A protein surface that mixes acidic, basic and nonpolar side chains poses a chemical dilemma: covering its nonpolar groups releases water favorably, but any charge buried alongside them needs a new partner. The site considered here, on a bacterial plasmid stabilization protein, was a largely helical surface of this kind, and the binder was a nanobody. Structures and binding outcomes alike came from computation, and nothing was measured experimentally.

The target sequence was: MYNLIFPFSYEEKAKKFLKKHPELQKQYAKVLELIEINPYHPSLRLHKFKTANFEGYSVAINISYRIAIDFLVTEHEIVFINIGDHKEIYGKK

The starting nanobody was: EVQLVESGGGLVQPGGSLTLSCAASGFISRHNIMAWYRQAPGKKRELVAGILNGIPDSYDDSVKGRFTISRDNAKNSVYLQMNSLRAEDTAVYYCARDNPSSDEIVYDVWGQGTLVTVSS

Modelled complex:
């Protein structure tokens, strides 16, 4: 199982996101459970990506929204970075 | 099937503290949405605090800074630490589990409640 790490900056983004999308709270909880058990589960569609200031991974909440994460050097730890739609996660690039 | 049992209620003086416990029987995921509600005589049941992993715990404005919700997954329990208690906190306190199968937040399992009385 993975240890999930939620920095304050992520928690504020997640709070804002779920306030805007209250219907996704249930799916969000399910996605956290899957990430903890196996972040490579096919339904998460784990995807490596790079922007100008970030290199890491994203997982799907649904077809429209994703969570940006990174794996720490110490095994079995995952830091949550961002949450949002394609533009928020990947930017315009 | 899941059952919730609250405990820790009692009579306390204003300014005092109590810790409420909510023990679950059956499986509850650590990512399941859980909440504390309260109902004062003649009033509607109202949300006090909620917990969802990965976001800050939520609180009603009337209890912010005084109450703290927490979860101990090893003990299959949820807690409500209540400090600086006031007369208006007098109520029956209920623990609730959100239905993981529904598309909306719908609390489908409730405890029977524990009475908190804040009085001189």
């Amino acid at each position: 199982m993975y240890n999930l790490i939620f920095p304050f900056s992520y928690e504020e983004k997640a709070k804002k996101f779920l306030k805007k999308h209250p219907e996704l709270q249930k799916q969000y909880a399910k996605v956290l459970e899957l990430i903890e058990i196996n972040p490579y589960h096919p339904s998460l569609r784990l995807h490596k990506f790079k922007t100008a200031n970030f290199e890491g991974y994203s997982v799907a909440i649904n077809i429209s929204y994703r969570i940006a994460i990174d794996f720490l050097v110490t095994e079995h730890e995952i830091v949550f970075i961002n949450i949002g739609d394609h533009k928020e996660i990947y930017g315009k690039k | 099937e899941v059952q919730l049992v609250e405990s820790g209620g009692g009579l306390v003086q204003p300014g005092g503290s109590l810790t409420l416990s909510c023990a679950a029987s059956g499986f509850i995921s650590r990512h399941n949405i859980m909440a504390w509600y309260r109902q004062a005589p003649g009033k509607k049941r109202e949300l006090v605090a909620g917990i969802l992993n990965g976001i800050p715990d939520s609180y009603d404005d009337s209890v912010k800074g005084r109450f703290t919700i927490s979860r101990d997954n090893a003990k299959n329990s949820v807690y409500l630490q209540m400090n600086s208690l006031r007369a208006e906190d007098t109520a029956v306190y209920y623990c609730a589990r959100d239905n993981p199968s529904s598309d909306e937040i719908v609390y489908d399992v409730w405890g029977q409640g524990t009475l908190v009385t804040v009085s001189s």

Residues were numbered sequentially along each chain, without an antibody numbering scheme. Every swap was made in the nanobody, on the running best, which at first was the starting design.

The L52Y variant was predicted to bind worse than the running best. Neither design could be placed reliably on the target, so no contact explained the cost of this larger side chain in CDR2.

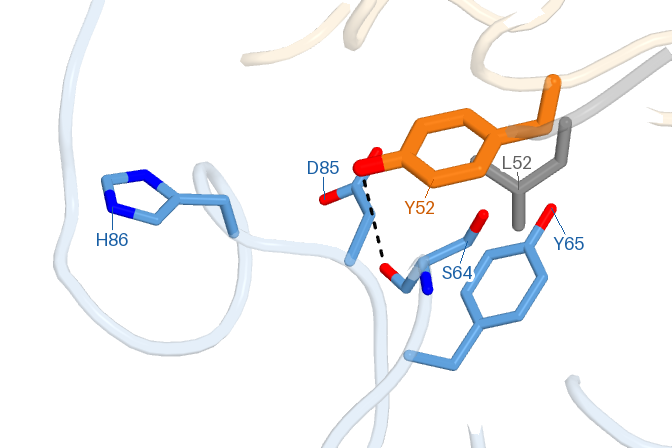
L52Y near target S64, Y65, D85 and H86, with the old binder laid onto the new pose, the old side chain gray, the new one orange and target residues blue. The close-ups each come from a single predicted structure, whose polar contacts are dashed; only those that persist from model to model count as bonds in the text.

The binder with H31F/G54N was a stronger predicted hit and became the running best. Whereas its parent had no dependable placement, F31 in CDR1 now nestled against target L4, F6, L32 and E36, and N54 in CDR2 grazed target E11. A phenyl ring plausibly suited this mostly nonpolar patch better than a polar imidazole, although the two swaps were not separated.

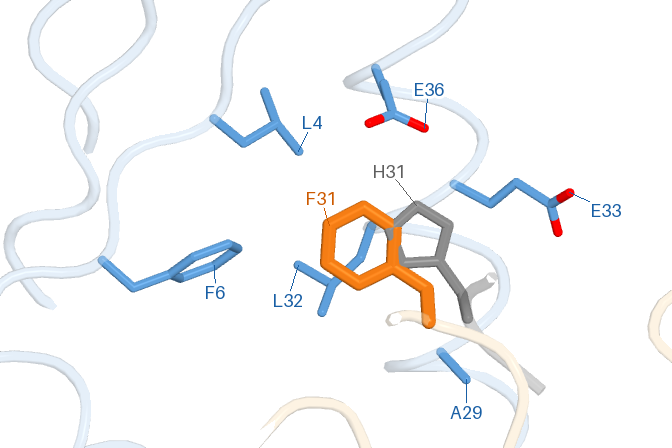
H31F among target L4, F6, A29, L32, E33 and E36.

With N54D/I105E, recognition of the target was expected to deteriorate sharply. N54 had lain near target E11, and I105 in CDR3 against target K26, but the variant had no reliable binding mode. Repulsion from E11 or loss of nonpolar packing along the lysine could have contributed.

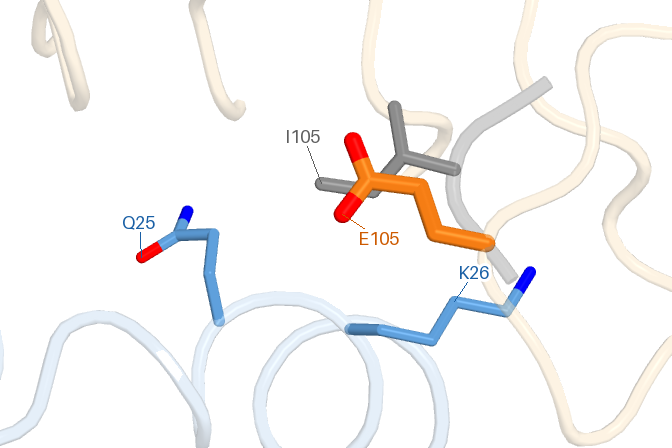
I105E beside target Q25 and K26.

When F31K/D98W was made, the binder was predicted to bind far worse. The swaps removed the ring from the nonpolar patch and the carboxylate through which binder D98 had formed a salt bridge with target K26. No credible complex remained, and either loss might have been responsible.

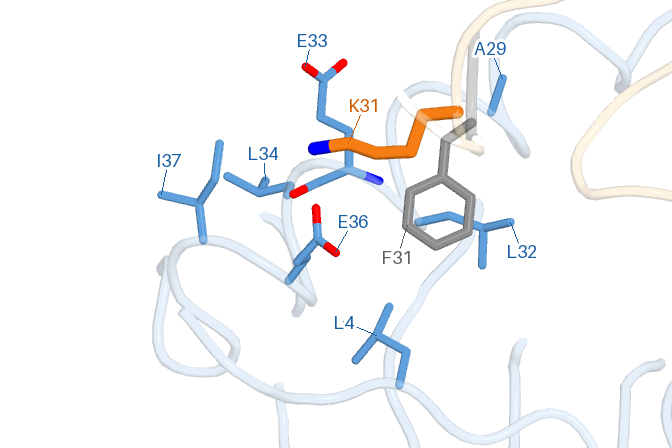
F31K, laid onto the earlier design's pose, near target L4, L32, E33 and E36.

What N53D/S102P did to modelled binding was reduce it greatly. Binder N53 had brushed target F6, and S102 had made a backbone hydrogen bond to target K30, whereas the variant could not be positioned with confidence. Proline, which restricts the backbone and lacks an amide hydrogen, may have disturbed CDR3, and a charge near F6 may also have been costly.

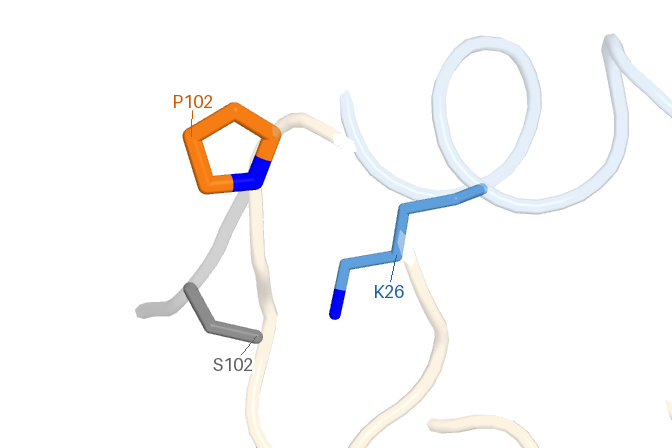
S102P, laid onto the earlier design's pose, beside target K26.

Against the running best, F31K/N99Y came out far worse in predicted binding. The packing of F31 and the backbone hydrogen bond from N99 to target K26 gave way to an uncertain placement. Both variants carrying F31K had thus fared badly, consistent with a penalty for burying charge, though neither isolated that swap.

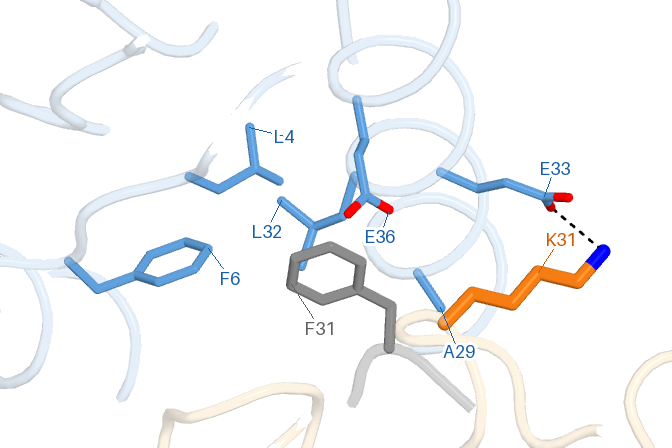
F31K among target L4, F6, A29, L32, E33 and E36.

The binder with I33K/P100E was a far weaker predicted hit. Binder I33 had rested against target Q25, K26 and A29, while P100 had skimmed target K26, K30 and E33. The variant yielded no trustworthy structure, leaving repulsion between the new lysine and target K26 as only one possible cause.

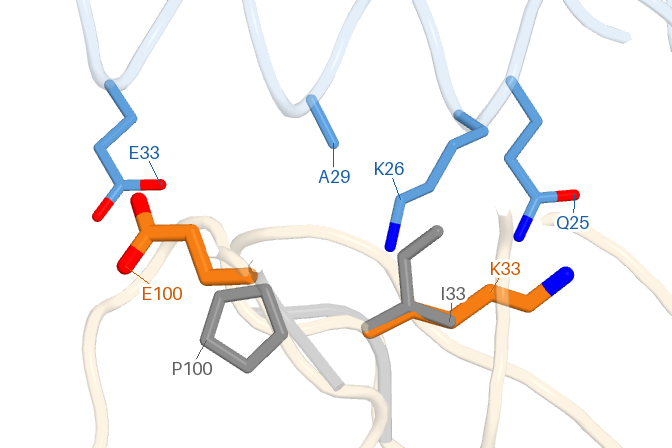
I33K/P100E, laid onto the earlier design's pose, near target Q25, K26, A29 and E33.

With I55H, recognition was expected to deteriorate. The isoleucine in CDR2 had lain against target E11 and K15, and the histidine variant found no settled position. The methylene stretches of those charged residues probably favored an aliphatic neighbor over a polar ring.

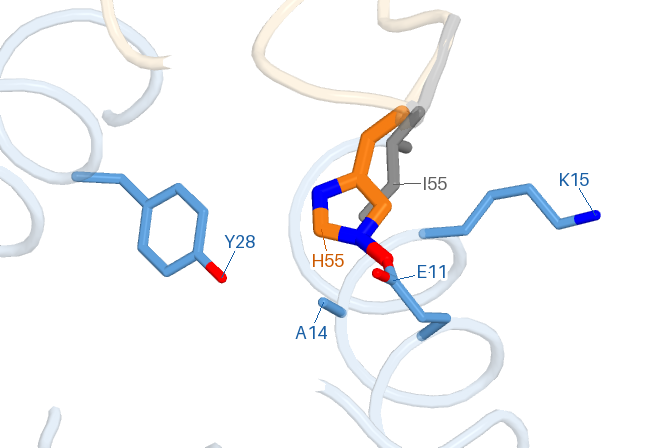
I55H near target E11, A14, K15 and Y28.

When I55L/S102T was made, the binder was predicted to bind about equally well. L55 only grazed target E11 and A14, and binder R30 lost a hydrogen bond to the backbone of target L4. T102, however, kept the backbone bond to target K30 and added hydrogen bonding to target K26. Gains and losses may have cancelled, and the swaps were not carried forward.

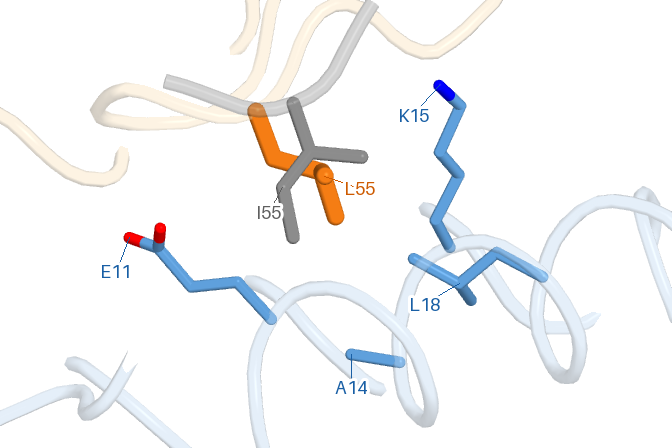
I55L near target E11, A14, K15 and L18.

What S102Q did to modelled binding was essentially nothing, and serine was retained. The backbone hydrogen bond moved from target K30 to K26, suggesting that this position could accommodate different neutral polar side chains.

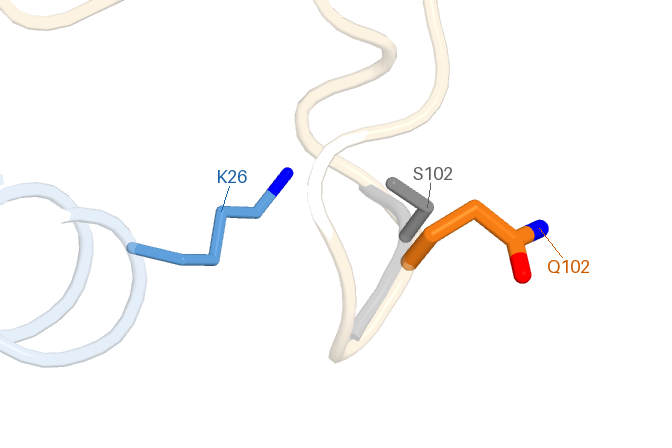
S102Q beside target K26.

Compared with the running best, D57L was predicted to bind far better, and it took over that role. The aspartate in CDR2 had touched and hydrogen-bonded to target Q25. Leucine preserved the packing, made a backbone hydrogen bond to Q25 and also reached target L18. Covering that nonpolar residue without having to desolvate a carboxylate apparently outweighed the lost contacts of binder I33 with target Q25 and K26.

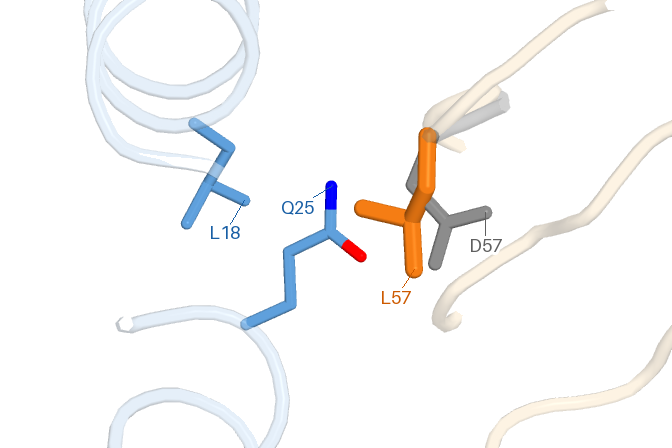
D57L beside target L18 and Q25.

The binder with S29R/I105D was a far weaker predicted hit. Binder position 29 exchanged a hydrogen bond to target E33 for packing against it and salt bridges with target E33 and E36. Meanwhile D105 scarcely reached target K26, where isoleucine had packed, and the hydrogen bond from S102 to that lysine gave way to backbone bonds from binder S102 and E104. Exposed salt bridges often contribute little and may not have repaid the lost packing, but either swap could have done the harm.

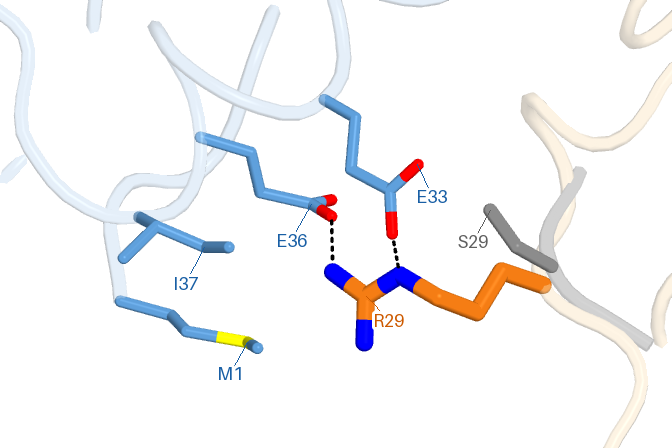
S29R near target M1, E33, E36 and I37.

With N99S/P100E, recognition was expected to continue much as before, and the pair was not kept. S99 preserved the backbone hydrogen bond to target K26, E100 gave up proline's slight contact with it, and binder S102 switched to a backbone bond. This tolerance hinted that I33K had been the more damaging half of I33K/P100E, although the parent designs differed.

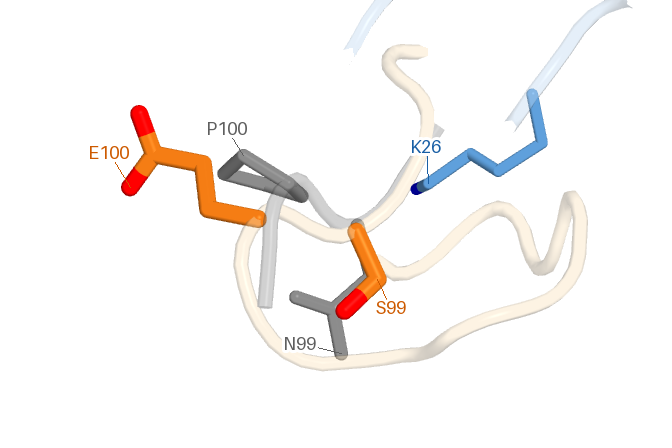
N99S/P100E beside target K26.

When I55D was made, the binder was predicted to bind worse. Packing against target K15 was replaced by a carboxylate close to target E11, a likely repulsion that new backbone bonds from binder S102 and E104 to target K26 did not appear to offset. Together with the histidine and leucine variants, this suggested an aliphatic preference at position 55.

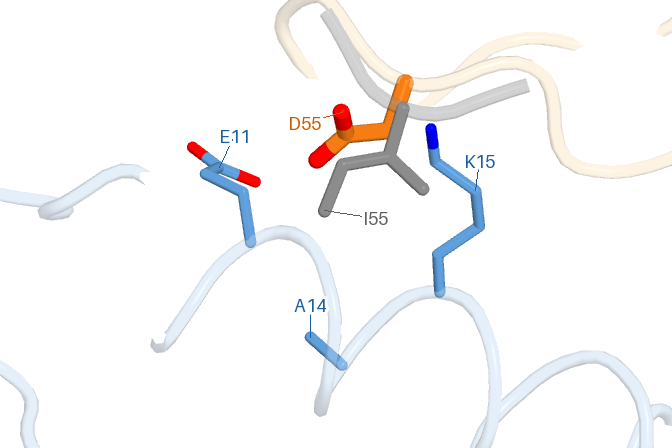
I55D near target E11, A14 and K15.

The effect of L57T/N99S on modelled binding was to reduce it. T57 touched and hydrogen-bonded to target Q25 but no longer reached target L18, while binder I33 and I105 gained contact with Q25. Since S99 kept its backbone bond to target K26 and had been tolerated alongside P100E, uncovering L18 seemed the likelier cause.

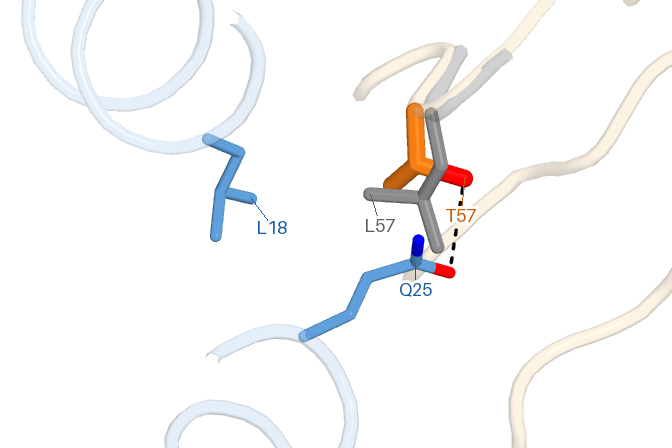
L57T beside target L18 and Q25.

Against the running best, F31S was predicted to bind worse. Serine still met target L32 and E33 but lost the ring's contacts with target L4, F6 and E36. Elsewhere, binder S29 gained a hydrogen bond to E36, and D98 ceased to pack against target K26. This single swap gave the most direct evidence that a large nonpolar side chain mattered at position 31.

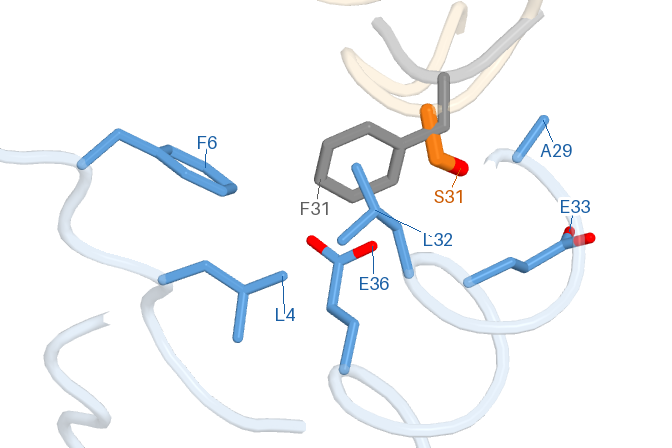
F31S among target L4, F6, A29, L32, E33 and E36.

The binder with S29N/L57M was a far weaker predicted hit. N29 touched target E33 without serine's hydrogen bond, and M57 still lay against target L18 and Q25 but lacked the backbone bond to Q25. Those losses may have mattered, though they did not clearly explain so large a decline.

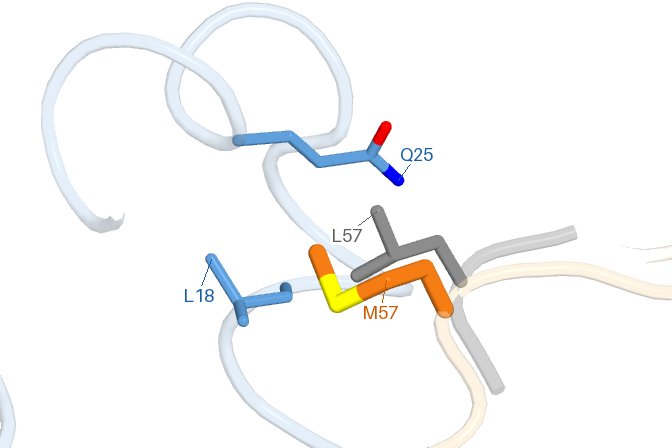
L57M beside target L18 and Q25.

The best design overall was therefore the D57L variant, which carried H31F/G54N/D57L relative to the start. It was predicted to bind far better than the starting nanobody, with moderate confidence in the modelled interface.

Its sequence was: EVQLVESGGGLVQPGGSLTLSCAASGFISRFNIMAWYRQAPGKKRELVAGILNNIPLSYDDSVKGRFTISRDNAKNSVYLQMNSLRAEDTAVYYCARDNPSSDEIVYDVWGQGTLVTVSS

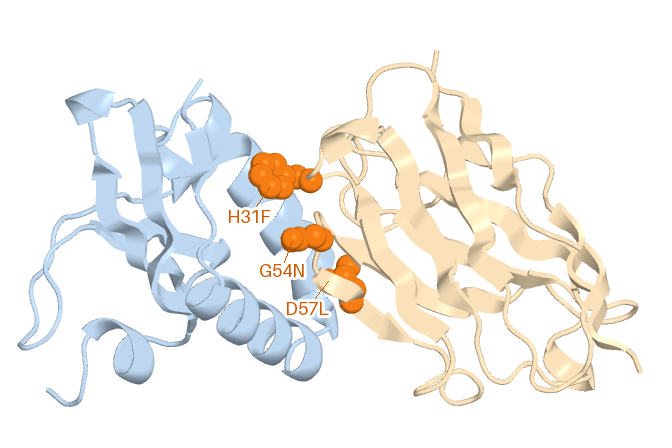
The whole final complex, with the target pale blue, the binder pale orange and the side chains that differ from the start as orange spheres.

Taken together, the predictions favored nonpolar anchors in the binder: phenylalanine at 31 against target L4, F6 and L32, leucine at 57 against target L18 and Q25, and isoleucine or leucine at 55 beside the helix bearing target E11 and K15. Binder I33 and L52 extended the packing around target A29, and I105 lay against target K26. Polar contacts accompanied these anchors in the best model, with binder S29 and N54 hydrogen-bonded to target E33 and E11, and binder R30, D98 and D103 paired with target E36, K26 and K30, respectively, although none was tested alone. Binder positions 99, 100 and 102 accepted some polar replacements. The predictions disfavored serine at 31, histidine or aspartate at 55, aspartate at 57 and, in the starting design, tyrosine at 52. On the weaker evidence of paired swaps, they also argued against new charges at 31, 33, 53, 54 or 105, larger residues at 29, aromatic residues at 98 or 99, threonine or methionine at 57, and proline at 102.